Scientist: How does a small helical binder cover a site where aromatic and aliphatic patches lie among charged and hydrogen-bonding groups? The target is a glutathione transferase from Echinacea: MPSYKYTYFTFKSRPEVNRLLFLLAGVEYENNCIDHNQYWAMRSDGKLPLLQLPILETDGRIIIQSRAIQRYLAKKFGFYGNGVEDELLIDEAVETAEEILDYALPWIYRELDEKKNAEIKKEYWDYHGPRLLPFLEKRLEGSTSGFFVGDSLTVADLSVFNAIDILSDCAPEELTSYKKLLEHKAKIETNPKLTKYIGERQLVPIRQTFLGIIALKEKEKSK

The starting minibinder is: MKERVAKMTEEEQEELFNEALDEDDILGTASVVIESILAAGDDDHRIEMAYDLAQKLLEHLEQ

Predicted starting complex, target first:
Amino acid sequence: MPSYKYTYFTFKSRPEVNRLLFLLAGVEYENNCIDHNQYWAMRSDGKLPLLQLPILETDGRIIIQSRAIQRYLAKKFGFYGNGVEDELLIDEAVETAEEILDYALPWIYRELDEKKNAEIKKEYWDYHGPRLLPFLEKRLEGSTSGFFVGDSLTVADLSVFNAIDILSDCAPEELTSYKKLLEHKAKIETNPKLTKYIGERQLVPIRQTFLGIIALKEKEKSK
Amino acid sequence: MKERVAKMTEEEQEELFNEALDEDDILGTASVVIESILAAGDDDHRIEMAYDLAQKLLEHLEQ
Repeated sequence: MPSYKYTYFTFKSRPEVNRLLFLLAGVEYENNCIDHNQYWAMRSDGKLPLLQLPILETDGRIIIQSRAIQRYLAKKFGFYGNGVEDELLIDEAVETAEEILDYALPWIYRELDEKKNAEIKKEYWDYHGPRLLPFLEKRLEGSTSGFFVGDSLTVADLSVFNAIDILSDCAPEELTSYKKLLEHKAKIETNPKLTKYIGERQLVPIRQTFLGIIALKEKEKSK
Repeated sequence: MKERVAKMTEEEQEELFNEALDEDDILGTASVVIESILAAGDDDHRIEMAYDLAQKLLEHLEQ
């Protein structure tokens, strides 16, 4: 049996899907959660080819890029559908979920200027959310299985779950009309292989910490 | 300006932050370090570092 060591920070973010893939597959892995001091040590040791996390260590090699790892694990563990048509539909859902995150992350935890943050968040919910979320909602409305593709759980379901879970932490009021997405989120959360981990994971409360940083910045302005 | 802190390595920034906490120079130096780390870019390690230091600062202020 190959050993797997997955290294990332204690965030959900994009790389969380790979933790869920290991658990869904029932494959033993080392969930190596590190801080910035350990990141520097790994960087100095030449363990980070792009100076980035996550990395996956397996079979005597270092595999990089969270989405490449995701595709690799999904194919290896049998969560990438059957054939090119399934892969197309899976990729459409995954890339839509990635875009949902890409436009959200600036207002969630990156833009410190309060006015600019509010403008980005408003544009997100006025344009990007209404453009992207209904597409996924409609896909689930057309699904008899409750999964995005076919009759079983694939990486499409985990990727969409992760994006919606992150949005649920940050703006739950904006999601109340997306009944199928919320139903799907609950379906993933109650999966027997995932439910204990999802209920017990100790991840950085990114939104609360970000708001704390904004508060510190406001104090600095007032001298 | 925060130009001196912005030119430091991340290790030097953390050392300066820890010194600032020990010397109770919180709003002057410790806050500047956090802001400088985030201003440098959107890399996940910088976000993690800034959030770790911000949590330490917020905990210190509650004491």

Colleague: It has to bury the greasy patches while leaving polar groups with partners. Every structure and binding change here is a computational prediction, not an observation. Each candidate edits the best binder so far, which we call the reference.

Scientist: Rate A54Y/L58F as positive, negative, or null for affinity.

Colleague: Strongly negative, most likely. Binder Ala54 and Leu58 lie against target Ile213 and Gly212, and the candidate has no reliable pose. Two rings may crowd this closely fitted helix face.

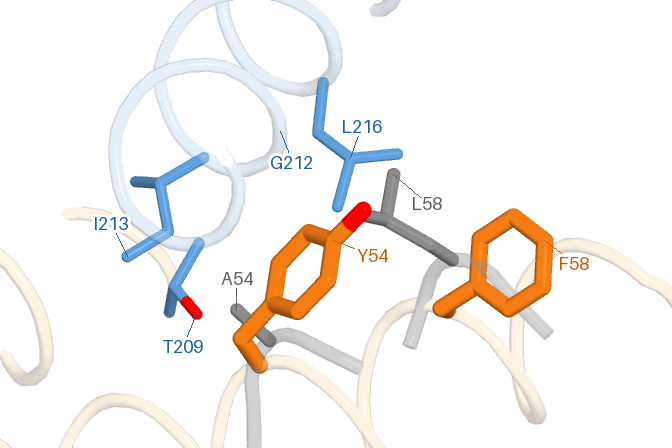
A54Y/L58F, with old side chains gray, new ones orange, and target Thr209, Gly212, Ile213 and Leu216 blue. The close-ups each come from a single predicted structure, whose polar contacts are dashed; the text goes by what most predictions agree on, which may be fewer bonds.

Scientist: Is binding worse or better with V33A/M49F/Q55M?

Colleague: Far worse, by prediction, with no clear placement. Binder Val33 has no steady contact, while Met49 touches target His36. Methionine cannot replace binder Gln55's hydrogen bond to target Thr209, which may contribute.

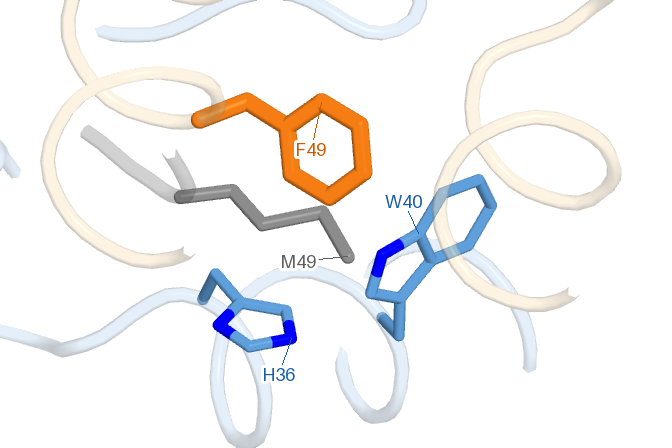
M49F with target His36 and Trp40.

Scientist: How would I47P/D52S/L61K change the interaction?

Colleague: It would likely weaken it greatly, leaving the pose uncertain. Binder Ile47 meets target Phe11 and Tyr109, Asp52 meets target His36, and Leu61 meets target Leu216. Proline may distort the helix, and lysine brings charge to a nonpolar contact.

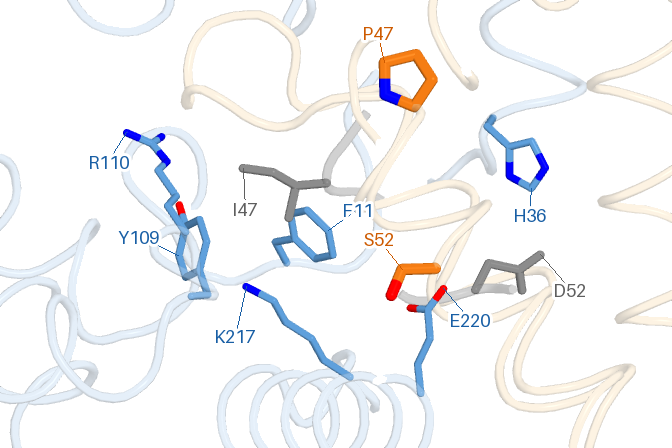
I47P/D52S overlaid on the reference pose, with target Phe11, His36 and Tyr109.

Scientist: How do you rate L38P/L58R for affinity?

Colleague: Very negative, most likely. The binder's leucines cover target Leu112 and Gly212, and no convincing arrangement emerges without them. A helix breaker and a charged side chain are plausibly poor substitutes.

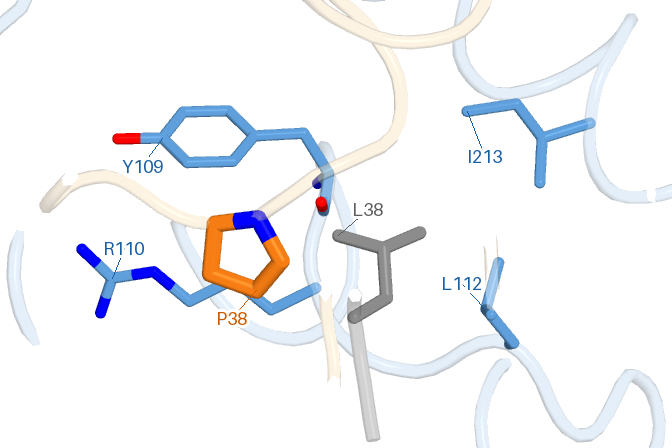
L38P overlaid on the reference pose, with target Arg110, Leu112 and Ile213.

Scientist: Is binding worse or better with D42F/A54M/L61Y?

Colleague: Predicted to be much worse. The original residues touch target Arg110, Ile213 and Leu216, respectively. The new contacts are unresolved, but losing an acid beside arginine or adding bulk could be costly.

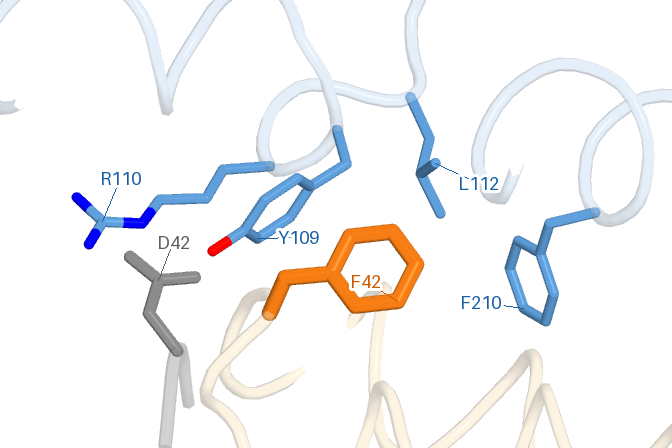
D42F with target Tyr109, Arg110 and Leu112.

Scientist: How would E14D/D52E change the interaction?

Colleague: It would probably weaken it. Binder Glu14 hydrogen-bonds to target His36, which binder Asp52 also touches. The candidate keeps both charges yet has no dependable pose, suggesting that side-chain reach matters.

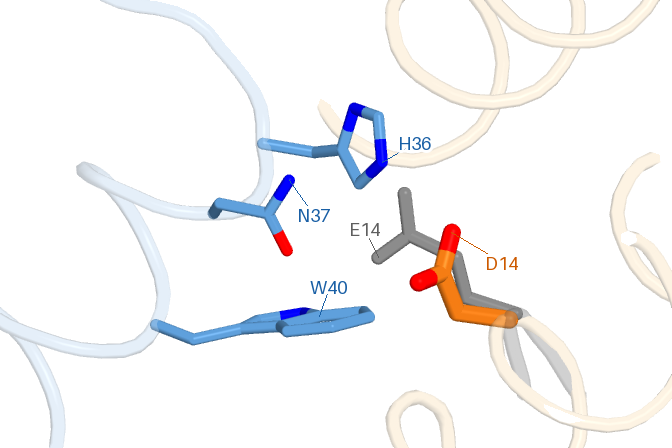
E14D overlaid on the reference pose, with target His36, Asn37 and Trp40.

Scientist: Rate E11H/D42N/I47W for affinity.

Colleague: Negative, most likely. Binder Glu11 rests on target Trp40, Asp42 on target Arg110, and Ile47 on target Phe11 and Tyr109. Tryptophan may be too large there, though the placement is too uncertain to tell.

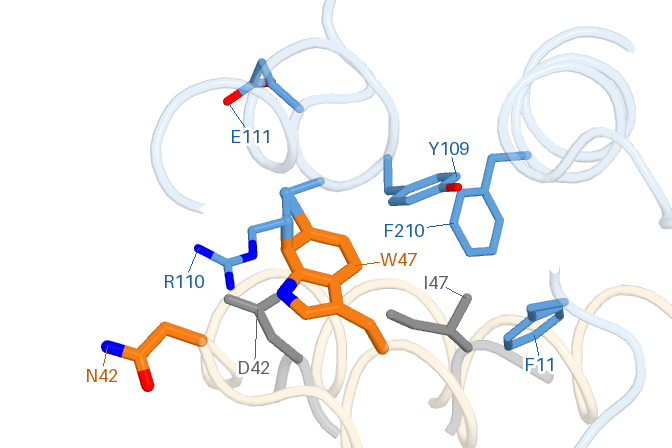
I47W/D42N with target Phe11, Tyr109 and Arg110.

Scientist: Is binding worse or better with E14S/E48D/Y51R?

Colleague: Worse in the model, without a settled pose. Binder Glu14 and Glu48 both hydrogen-bond to target His36, and shorter replacements may not reach. Binder Tyr51 lies against target Tyr109, Ile206, Thr209 and Phe210, a largely nonpolar patch that probably suits arginine poorly.

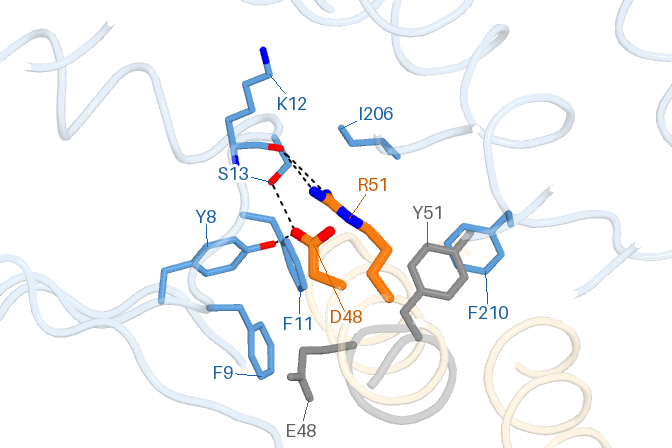
Y51R/E48D with target Phe9, Phe11, Ile206 and Phe210.

Scientist: How would I34R/L61A change the interaction?

Colleague: It would likely weaken it sharply. Binder Ile34 only grazes target Ile213, while Leu61 covers target Leu216. The new geometry is unclear, but adding charge and removing nonpolar surface could both hurt.

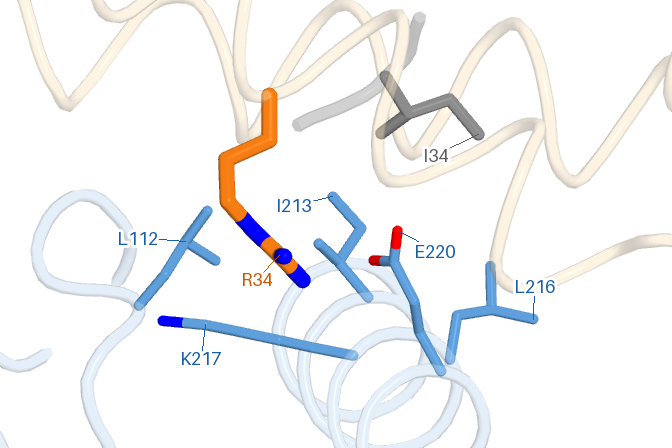
I34R overlaid on the reference pose, with target Ile213, Leu216 and Lys217.

Scientist: Is E14D/I47V/Y51R positive, negative, or null for affinity?

Colleague: Strongly negative, most likely, with no trustworthy placement. It shortens the side chains reaching target His36 and Phe11, and again replaces binder Tyr51's ring with arginine. Their separate effects are unknown.

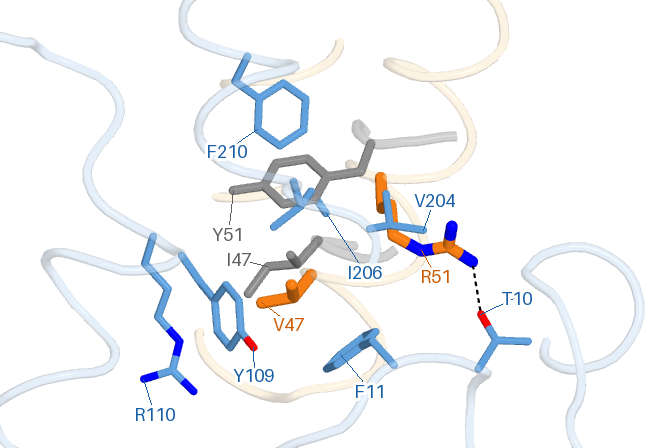
Y51R/I47V with target Phe11, Tyr109, Ile206 and Phe210.

Scientist: Is binding worse or better with E35H/H45Y/I47Y?

Colleague: Expected to be far worse. Binder Glu35 touches target Lys217, while binder His45 and Ile47 sit among target Phe9, Tyr39, Phe11 and Tyr109. No clear pose results; perhaps two tyrosines overfill that aromatic region.

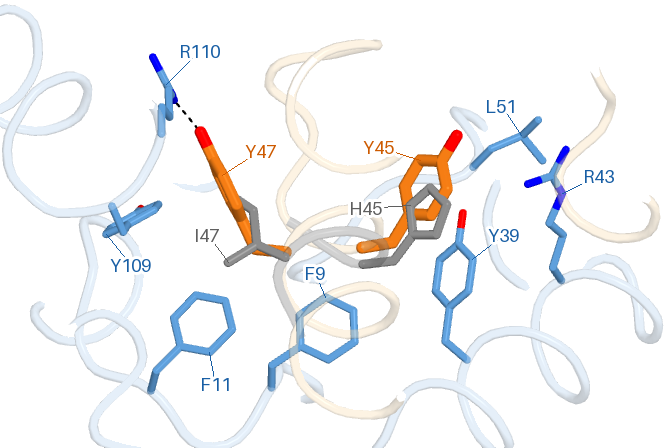
H45Y/I47Y with target Phe9, Phe11, Tyr39 and Tyr109.

Scientist: How would I37F/E48Q/E59K change the interaction?

Colleague: It would likely strengthen it, and this becomes the reference. Binder Gln48 trades glutamate's hydrogen bonds to target His36 for bonds to target Thr10's backbone and side chain. A neutral amide may also sit more comfortably beside target Asp35. Binder Asp52 now bonds to the backbone of target His36, despite nearing that same acid. Binder positions 37 and 59 have no steady contact before or after, but that does not prove E48Q is responsible.

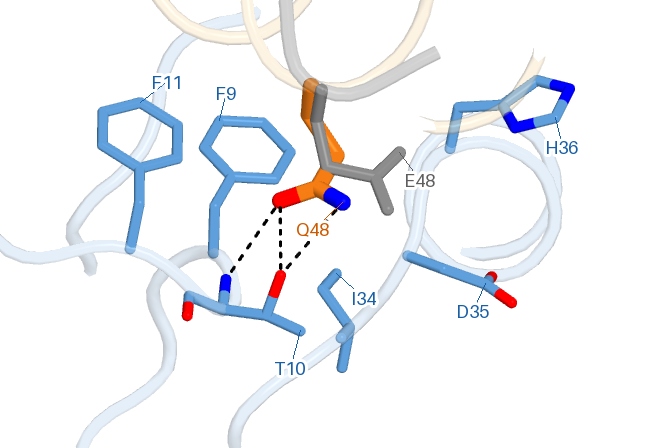
E48Q with target Phe9, Thr10, Asp35 and His36.

Scientist: Rate Y51L/L58Y/L61W against that reference.

Colleague: Negative for affinity, most likely. Binder Leu51 keeps tyrosine's contacts with target Val204, Ile206 and Thr209, binder Tyr58 adds hydrogen bonds to the target backbone, and binder Trp61 stays on target Leu216. However, binder Gln55 loses its bond to target Thr209, and binder Glu10 leaves target Trp40. These mixed changes do not clearly explain the decline.

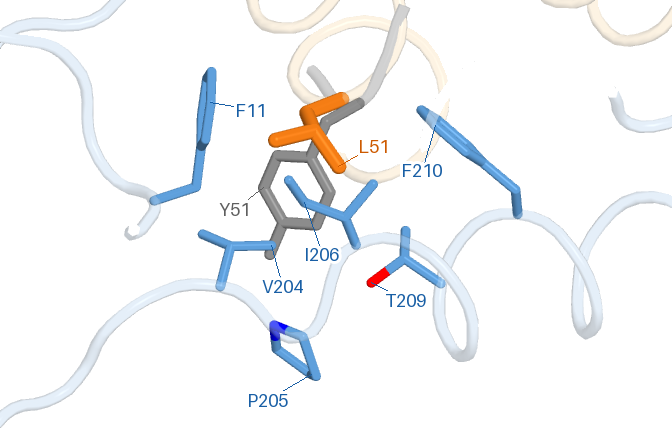
Y51L with target Phe11, Val204, Ile206, Thr209 and Phe210.

Scientist: Is binding worse or better with E10S/L27Q/Q55Y?

Colleague: Much worse, as modelled, and the pose is doubtful. The edits may disturb three separate contacts: binder Glu10 on target Trp40, binder Leu27 on target Leu216 and Glu220, and binder Gln55's bond to target Thr209.

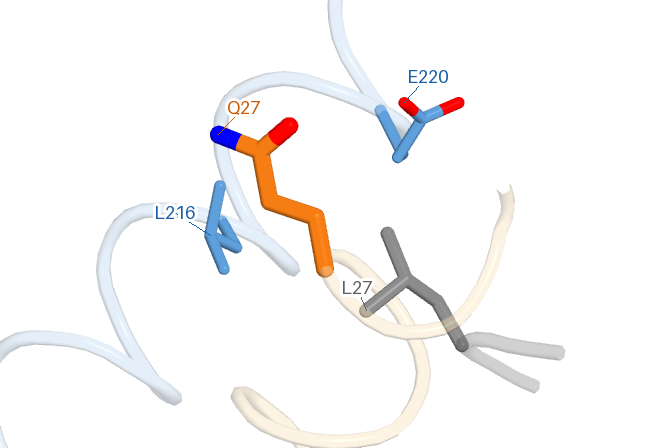
L27Q overlaid on the reference pose, with target Leu216 and Glu220.

Scientist: How would E35L/D42Q/L61F change the interaction?

Colleague: It would probably weaken it. The replacements keep contact with target Leu112, Arg110 and Leu216, respectively. Binder Glu35's salt bridge to target Lys217 disappears, which could be the cost in this pose.

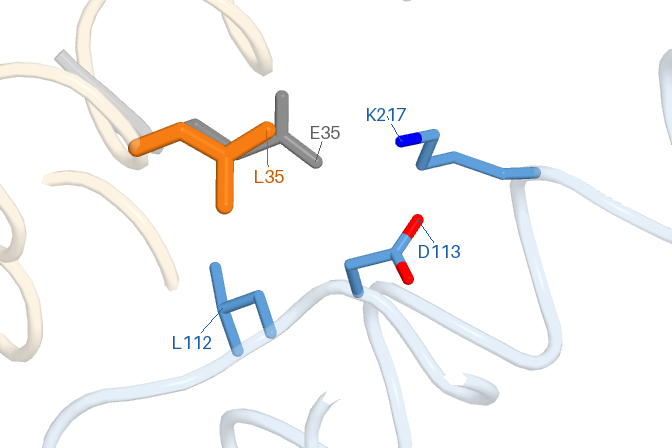
E35L with target Leu112, Asp113 and Lys217.

Scientist: Rate D44A/L57F for affinity.

Colleague: Very negative, most likely, with no well-defined complex. Binder Asp44 hydrogen-bonds to target Tyr8 and lies against target Phe9 and Phe11. Alanine lacks that polar group, and enlarging binder Leu57 may crowd target Ile213.

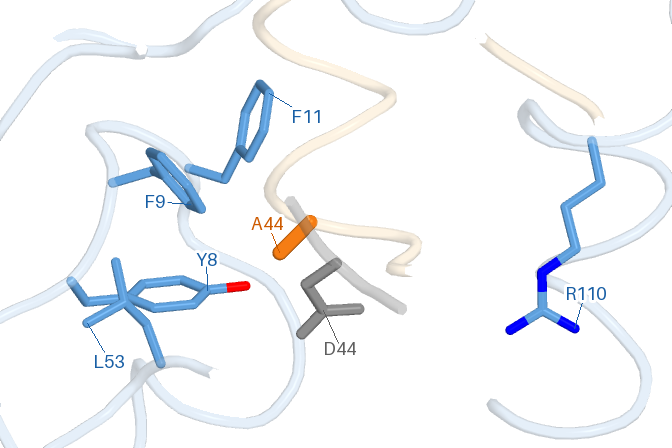
D44A with target Tyr8, Phe9 and Phe11.

Scientist: Is binding worse or better with E10F/V33A?

Colleague: Far better, by prediction, so both edits join the reference. Binder Phe10 meets target Trp40 as glutamate does, but a ring plausibly suits the indole better. Binder Ala33 brushes target Phe210, where valine has no steady contact. The pose shifts, bringing binder Ile26 onto target Leu216 and Glu220, and binder Leu27 onto target Lys221, while binder Glu35 loses its salt bridge. V33A also appears in a much poorer candidate, so neither edit can take sole credit.

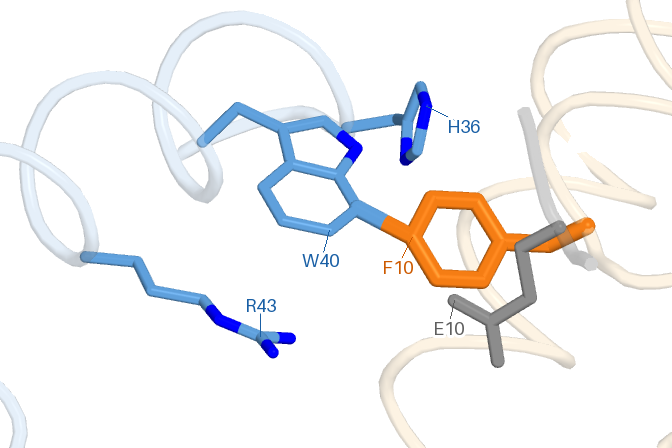
E10F with target His36, Trp40 and Arg43.

Scientist: How would E11Q/I47L change the interaction?

Colleague: It likely wouldn't change it, and the reference stays. Binder position 11 loses only a glancing contact with target Trp40, and binder Leu47 covers target Phe11 as isoleucine does, probably because their sizes match.

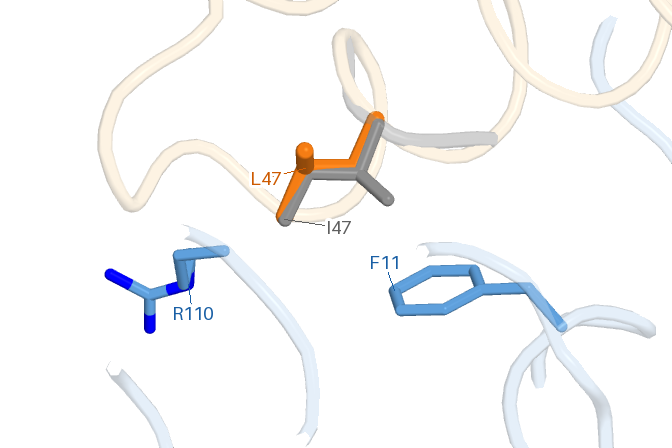
I47L with target Phe11 and Arg110.

Scientist: Which design comes out best overall?

Colleague: The one carrying E10F/V33A/I37F/E48Q/E59K, predicted to bind far better than the start, with a confidently modelled interface: MKERVAKMTFEEQEELFNEALDEDDILGTASVAIESFLAAGDDDHRIQMAYDLAQKLLKHLEQ

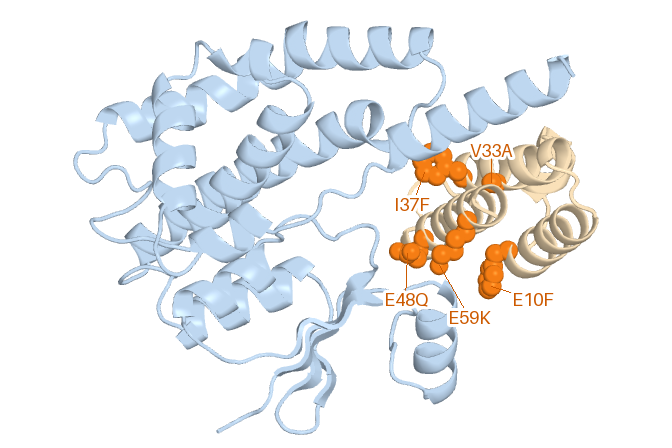
The final complex, with the target pale blue, the binder pale orange, and side chains that differ from the start as orange spheres.

Scientist: What does this target want from a binder?

Colleague: The predictions favor nonpolar cover over the target's stretch from Val204 to Leu216, supplied by binder Ile26, Ile34, Tyr51, a small Ala54, and Leu57, Leu58 and Leu61. In the final pose, binder Phe37 joins in against target Ile206 and Phe210. They also favor a ring at binder position 10 for target Trp40, and isoleucine or leucine at 47 for target Phe11.

Among polar groups, they favor binder Gln48 bonding to target Thr10, and binder Glu14, His45 and Asp52 bonding to target His36. Binder Asp42 and Asp44 supply acids for target Arg110 and Lys12. Because the edits come in groups, the cautions are inferences: avoid proline in the contacting helices, positive charge on nonpolar patches, shortened polar side chains, and extra bulk at binder positions 47 and 54.